# Redesigning a minibinder against a Lachnoclostridium SmpA/OmlA protein

The target was a lipoprotein SmpA/OmlA domain-containing protein from an unclassified *Lachnoclostridium*.

Target sequence, possibly one domain of the protein: MAGARWKGLLLVCSVACLLSGCAHPDSRILAEVLLTEVEHVEDDSGNLKELMQLPGMTDQETADLLGGGEENWTEDKRFYIGRIYHTELYGESCSVFTACGEDIGRTVESVSVWVADGEREVTEEEVQLWLERLSETMDSQPFSEYQSVESGARSWKWVKGEMAASMYRMKDILTISFQPAAGGLV

Starting binder: MSELEELLEFVKKNTPPDDPSLISLLDYVDDNDDEDDEEEYADVLYQLYRKFPPLIRYYKRRR

Folding the sequences together gives this model.
């Protein structure tokens, strides 16, 4: 028997339950809960991956998913921009701005997450922490980094599949954006 | 300098020059700036608000 120190009996039930679960919804739900407890860090990203799904949804779909959201209009109230949501990411309060197109469904074209809006200090340690969080979420290091000589504004860019992400820091403003990559076009 | 021109210069200074949103905005401005139209002025502001919300909010809070 070829190298049959068979330890394939490891924890067969976890994987077998998943395979059997494909045939039975109840078993699949139970196995999913167990795997979520072990493999996923459910509270680490908060809703970051959920926010990445917003581009391409209709405006109403984002409101249904996230719960309401405040309508955001231009100051003269002539143009609808999108919605403002308040959420938490990694236990930190954030404002989330959607930017919608002019189609009937007001399809979301991009999402901007405001981690800091200039009312508190943003440290270099916090910037590095968010770089790590985004690099982990996008499964890569940023492919581009920019710094303005005049203002000291900094930006970083990632791409994963059809999604582009960026992070922007200017003094005590720190934001993250998601939008469709190249094919989605700005 | 008008408020729109100030916002445009602020966005240009603080955005990478190869940023697709910046390139698209500047192309849009070139097409609409020559018409000297109040509706086109408002539409350019709308494009600024939509494409650069962090920068516009920072600018307005500091001004």
């Amino acid at each position: 028997m070829a190298g049959a120190r068979w330890k394939g009996l490891l924890l067969v039930c976890s994987v077998a339950c998943l395979l059997s679960g494909c045939a039975h919804p109840d078993s699949r739900i139970l196995a999913e809960v167990l795997l979520t407890e072990v493999e996923h860090v459910e509270d680490d990203s908060g809703n970051l991956k959920e926010l990445m799904q917003l581009p391409g949804m209709t405006d109403q779909e984002t409101a249904d998913l996230l719960g309401g959201g405040e309508e955001n209009w231009t100051e003269d109230k002539r143009f609808y921009i999108g919605r403002i949501y308040h959420t938490e990411l990694y236990g930190e309060s954030c404002s989330v701005f959607t930017a919608c197109g002019e189609d009937i469904g007001r399809t979301v074209e991009s999402v901007s997450v405001w981690v800091a809006d200039g009312e508190r200090e943003v440290t270099e340690e916090e910037v590095q922490l968010w770089l790590e969080r985004l690099s982990e979420t996008m499964d890569s290091q940023p492919f581009s980094e920019y710094q303005s000589v005049e203002s000291g504004a900094r930006s970083w860019k990632w791409v994963k599949g059809e999604m582009a992400a960026s992070m922007y820091r200017m003094k005590d403003i720190l934001t993250i954006s998601f939008q469709p990559a190249a094919g989605g076009l700005v | 300098m008008s408020e729109l021109e100030e916002l445009l210069e602020f966005v240009k200074k603080n955005t990478p020059p190869d940023d697709p949103s910046l390139i698209s905005l500047l192309d849009y401005v070139d097409d609409n700036d020559d018409e000297d139209d109040e509706e086109e002025y408002a539409d350019v502001l709308y494009q600024l608000y939509r494409k650069f919300p962090p920068l516009i909010r920072y600018y307005k809070r500091r001004r």

Every structure and every shift in binding described here was predicted rather than measured.

## Lys13 to Arg, Asp19 to Glu

Changing the binder's lysine 13 to arginine and aspartate 19 to glutamate was inconsequential for predicted binding. In the parent, the best design so far, Lys13 formed a salt bridge with the target's Glu150, and Asp19 with its Lys157. Both changes preserved charge, but the variant could not be placed reliably enough to tell whether the bridges survived.

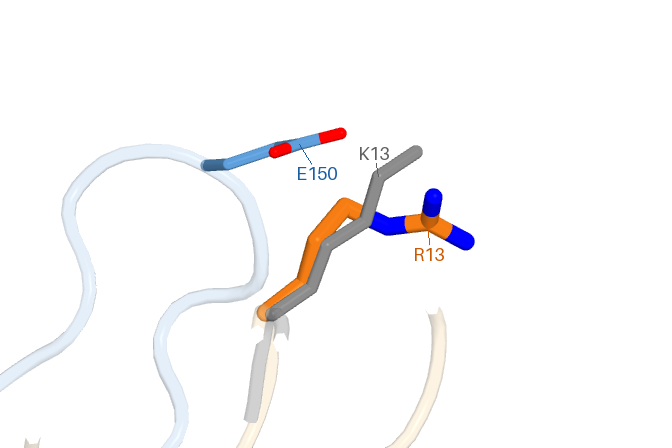
Lysine 13 to arginine beside Glu150, with the old side chain gray, the new one orange and the target's residues blue. Only one of the repeated predictions is pictured each time, with dashes for its possible hydrogen bonds; the text goes by what most predictions agree on, which may be fewer bonds.

## Leu55 to Phe, Arg61 to Ala

With leucine 55 changed to phenylalanine and arginine 61 to alanine, the binder was predicted to perform on a par with the parent. In helix 4, Leu55 had rested on the target's Tyr168, and Arg61 had paired with its Asp117 and Glu119. Alanine cannot form salt bridges, suggesting these were dispensable, though the variant's position was uncertain.

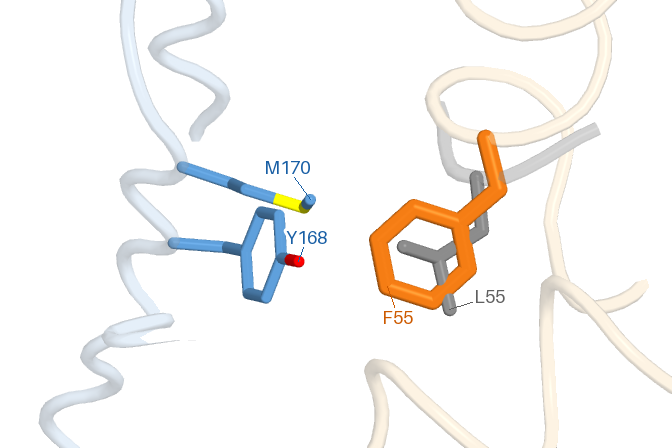
Leucine 55 to phenylalanine near the target's Tyr168 and Met170.

## Asp18 to Val, Asp19 to Gly, Pro53 to Met, Tyr58 to Met

Changing aspartate 18 to valine, aspartate 19 to glycine, and both proline 53 and tyrosine 58 to methionine gave a likely looser complex. The variant lacked the loop's acids near the target's Lys157, and the ring that had covered its Met170 and Ile173. No dependable arrangement emerged, leaving the cause open.

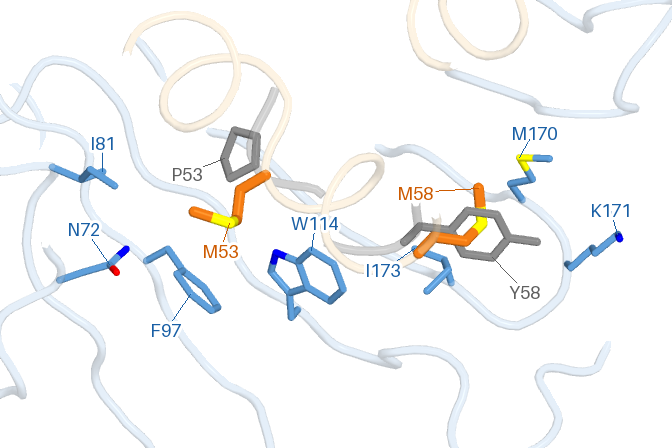
Tyrosine 58 and proline 53 to methionine, with the target's Trp114, Met170 and Ile173.

## Asn14 to His, Glu38 to Pro, Tyr46 to Lys, Leu55 to Val

When asparagine 14 became histidine, glutamate 38 proline, tyrosine 46 lysine and leucine 55 valine, predicted affinity held steady. Lys46 still lay against the target's Phe79 and added a salt bridge to Glu102. However, His14 lost the hydrogen bond to the target's Ser151, and the shorter Val55 only grazed Tyr168. Gains and losses may have canceled.

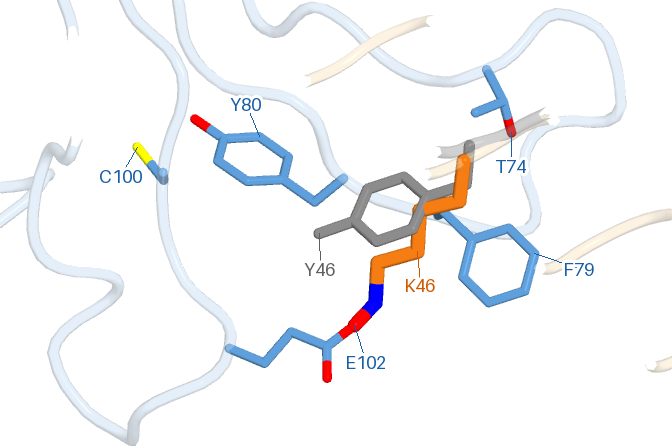
Tyrosine 46 to lysine beside the target's Phe79 and Glu102.

## Lys13 to Arg, Asn14 to Gln, Asp43 to Thr, Tyr58 to Phe

Changing lysine 13 to arginine, asparagine 14 to glutamine, aspartate 43 to threonine and tyrosine 58 to phenylalanine made little difference to modelled binding. Helix 1 gave up its polar links to the target's Ser148, Glu150 and Ser151, so these seemed inessential. Phe58 lost the hydrogen bond to the target's Lys171 but settled against Trp114 and Ile173. Thr43, like aspartate, hardly reached the target's Phe79.

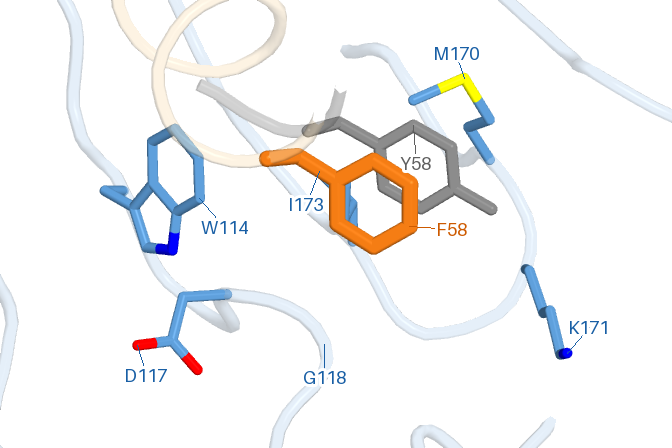
Tyrosine 58 to phenylalanine among the target's Trp114, Lys171 and Ile173.

## Tyr49 to Arg, Pro54 to Leu

The form with tyrosine 49 changed to arginine and proline 54 to leucine was predicted to perform far better and became the parent. In helix 3, Arg49 kept tyrosine's contact with the target's Ile81 while adding hydrogen bonds to Asn72 and the Trp73 backbone. Arginine plausibly suited this spot because it joins a greasy stem to a hydrogen-donating tip.

Leu54 retained proline's contacts with the target's Trp114 and Thr175 and extended to Asp117 and Ile173. Nearby, the binder's Arg57 gained a salt bridge to Asp117. The two changes came together, so their shares of the gain were unknown.

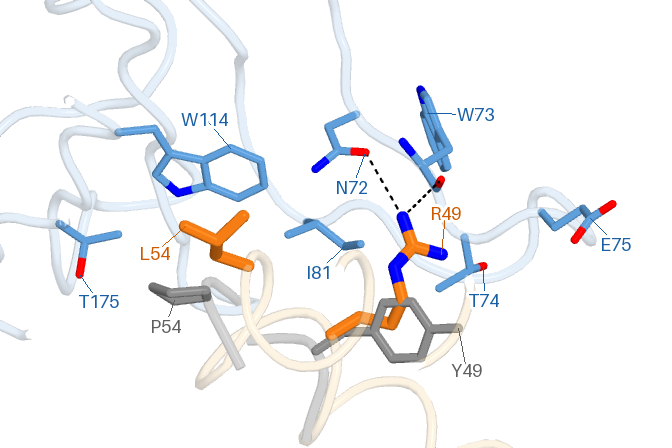
Proline 54 to leucine and tyrosine 49 to arginine, with the target's Asn72, Trp73, Ile81, Trp114 and Thr175.

## Ala42 to Tyr, Arg49 to Ile, Pro53 to Met, Leu54 to Gln

The complex was likely far looser with alanine 42 changed to tyrosine, arginine 49 to isoleucine, proline 53 to methionine and leucine 54 to glutamine. Isoleucine could not supply arginine's side-chain hydrogen bonds, and glutamine put a polar group where leucine had met the target's Trp114 and Ile173. These were only suspects, since the variant had no reliable placement.

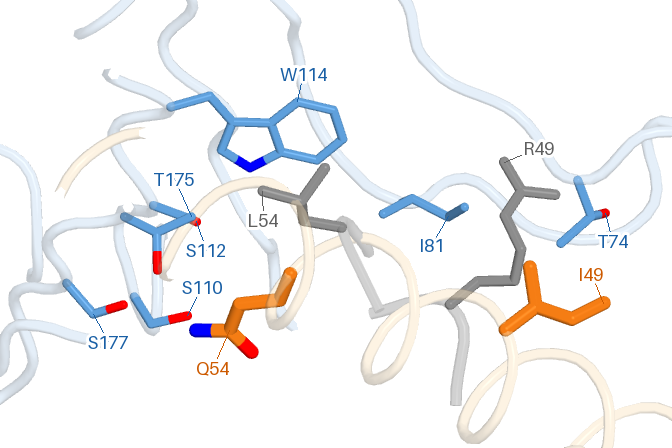
Leucine 54 to glutamine and arginine 49 to isoleucine, laid onto the parent's pose near the target's Ile81, Trp114 and Thr175.

## Asp43 to Tyr

Aspartate 43 was changed to tyrosine, and predicted affinity rose sharply, making this the new parent. The aspartate in helix 3 had only brushed the target's Phe79. Tyrosine lay against Phe79 and Glu102 and hydrogen-bonded to the latter, while the binder's Tyr46 and Arg50 picked up contacts with the target's Glu102 and Ala99, respectively. A long aromatic side chain with a hydroxyl apparently served both a ring and an acid, which the short threonine had not.

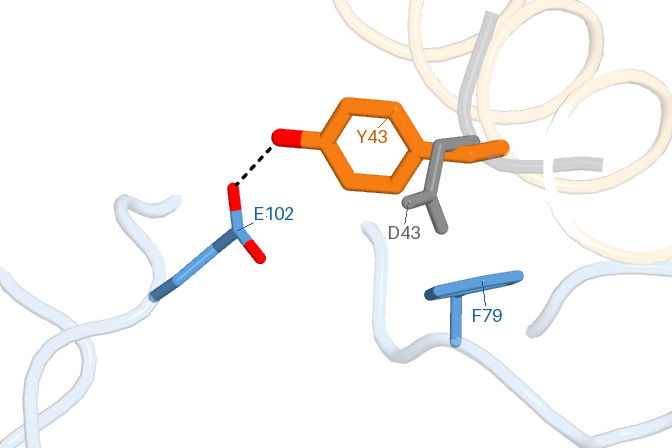
Aspartate 43 to tyrosine beside the target's Phe79 and Glu102.

## Arg61 to Lys

Changing arginine 61 to lysine had no real effect on computed binding. Arginine's salt bridge to the target's Glu119 disappeared, as did the one between the binder's Lys60 and the target's Glu75. As with the earlier alanine, charge pairs at this end of helix 4 appeared to contribute little.

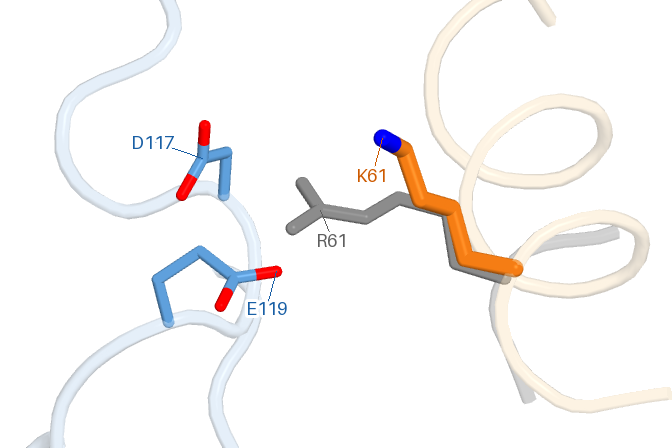
Arginine 61 to lysine near the target's Asp117 and Glu119.

## Asp18 to Gly, Arg49 to Tyr

With aspartate 18 changed to glycine and arginine 49 back to tyrosine, the binder was predicted to perform worse than the parent. Tyr49 touched the target's Thr74 and Ile81 but lost the hydrogen bonds to Asn72 and Trp73. The binder's Leu54 also slipped off Ile173, and its Arg57 off Asp117. Asp18 had scarcely touched the target, making position 49 the likelier cause, though glycine could have loosened the loop.

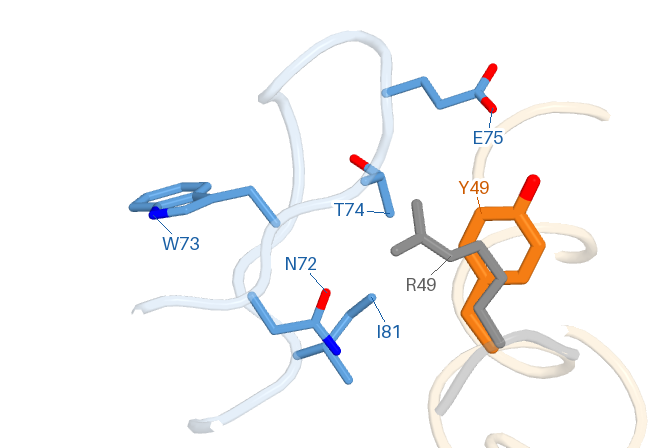
Arginine 49 to tyrosine near the target's Asn72, Trp73, Thr74 and Ile81.

## Lys13 to Leu, Pro17 to Ile, Ala42 to Leu, Tyr43 to Ile

Changing lysine 13 and alanine 42 to leucine, and proline 17 and tyrosine 43 to isoleucine, gave a likely much looser complex. Ile43 still met the target's Phe79 but lost Glu102. Ile17 left the target's Tyr146, Leu13 lost a backbone hydrogen bond to Ser151, and Leu42 added nothing. Removing Tyr43 probably hurt, but need not have explained the whole drop.

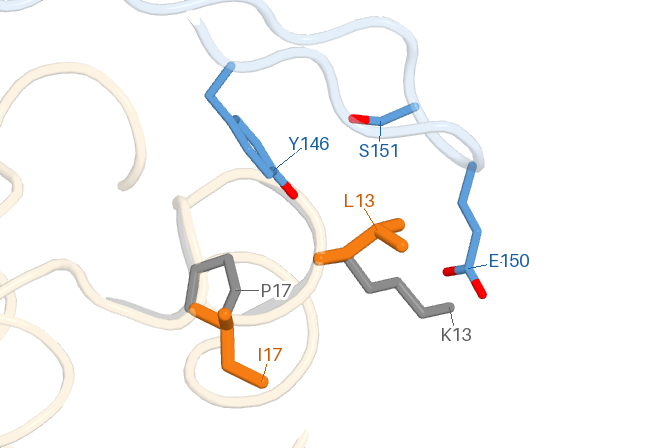
Lysine 13 to leucine and proline 17 to isoleucine, with the target's Tyr146, Glu150 and Ser151.

## Glu39 to Asp, Arg50 to Lys, Leu54 to Val, Lys60 to Arg

When glutamate 39 became aspartate, arginine 50 lysine, leucine 54 valine and lysine 60 arginine, predicted affinity rose, and this variant became the parent. Asp39 took over a salt bridge to the target's Arg78 from the binder's Glu38. Lys50 kept arginine's links to the target's Ile81, Ala99, Cys100 and Glu109, while Val54 and Arg60 also kept their partners. Such similar contacts did not clearly explain the gain.

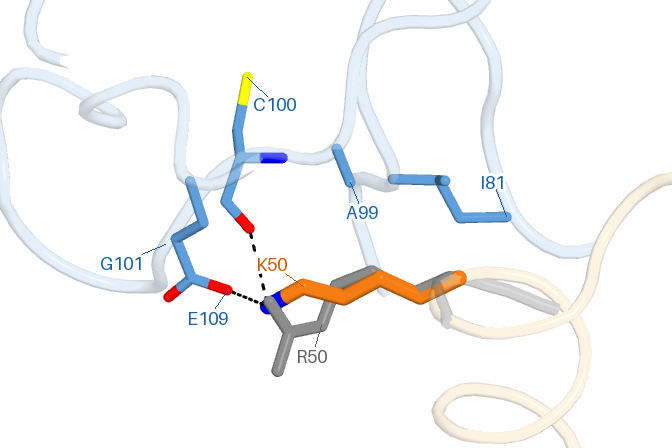
Arginine 50 to lysine among the target's Ile81, Ala99, Cys100 and Glu109.

## Val54 to Thr

Changing valine 54 to threonine was harmful to predicted binding. Threonine has nearly valine's shape, with a hydroxyl replacing a methyl. It hydrogen-bonded to the target's Thr175 and touched Tyr168, but lost Trp114 and Asp117, while helix 1's contacts also shifted. Nonpolar contact with Trp114 was apparently worth more than the new bond.

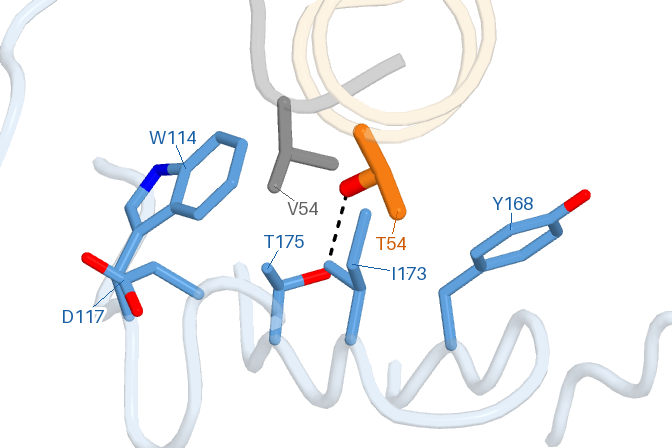
Valine 54 to threonine among the target's Trp114, Asp117, Tyr168, Ile173 and Thr175.

## Phe10 to Leu, Tyr43 to Met, Pro53 to Lys, Tyr58 to Met

The form with phenylalanine 10 changed to leucine, tyrosine 43 to methionine, proline 53 to lysine and tyrosine 58 to methionine was predicted to perform far worse. Met43 retained the target's Phe79 but lost the hydrogen bond to Glu102, and the binder's Arg49 lost its bond to Asn72. Lys53 and Met58 preserved the old contacts, and Phe10 had made little contact anyway. The lost bonds offered a plausible explanation, though no change was isolated.

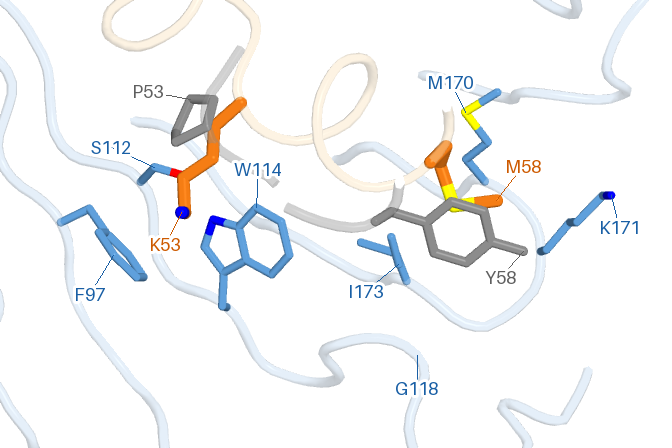
Tyrosine 58 to methionine and proline 53 to lysine, with the target's Phe97, Trp114, Met170 and Ile173.

## Tyr59 to Phe

With tyrosine 59 changed to phenylalanine, the complex was likely no different from the parent's. Neither side chain made lasting contact with the target, so the hydroxyl presumably had no part in the interface.

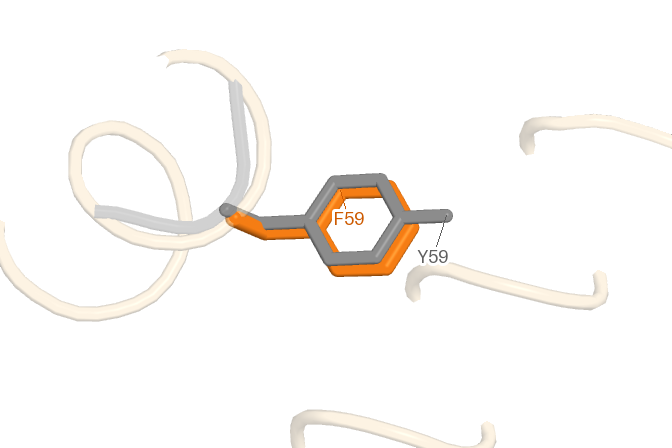
Tyrosine 59 to phenylalanine, with no target residue close enough to draw.

## What the predictions favored

The best design carried Asp39, Tyr43, Arg49, Lys50, Val54 and Arg60. It was predicted to bind far better than the start, with a confidently modelled interface.

Final binder: MSELEELLEFVKKNTPPDDPSLISLLDYVDDNDDEDDEDEYAYVLYQLRKKFPVLIRYYRRRR

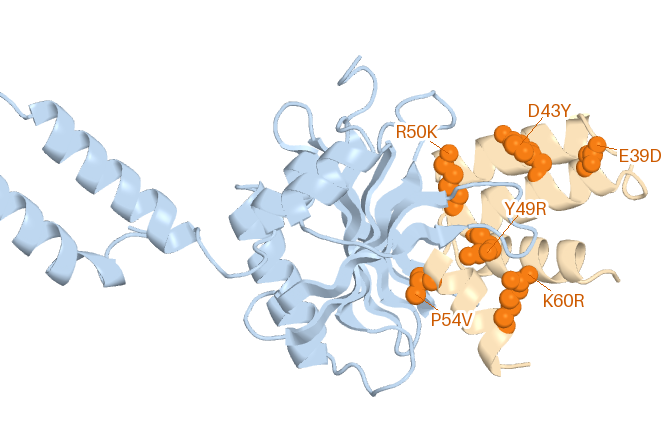
The final complex, with the target pale blue, the binder pale orange and the changed side chains as orange spheres.

Helices 3 and 4 carried most of the interface. The predictions most clearly favored tyrosine at binder position 43, spanning the target's Phe79 and Glu102, and a nonpolar valine or leucine at 54, against Trp114 and Ile173. They also favored arginine at 49, reaching Asn72 and the Trp73 backbone, although it was never tested alone. The best design also kept a positive side chain at 50 for the target's Glu109, and Tyr58 over Met170 and Ile173.

Charge pairs around binder positions 13, 60 and 61 looked more forgiving. The predictions argued against polar side chains at 54, even one that gained a hydrogen bond, and against replacements for Tyr43 or Arg49 that gave up their hydrogen bonds to the target.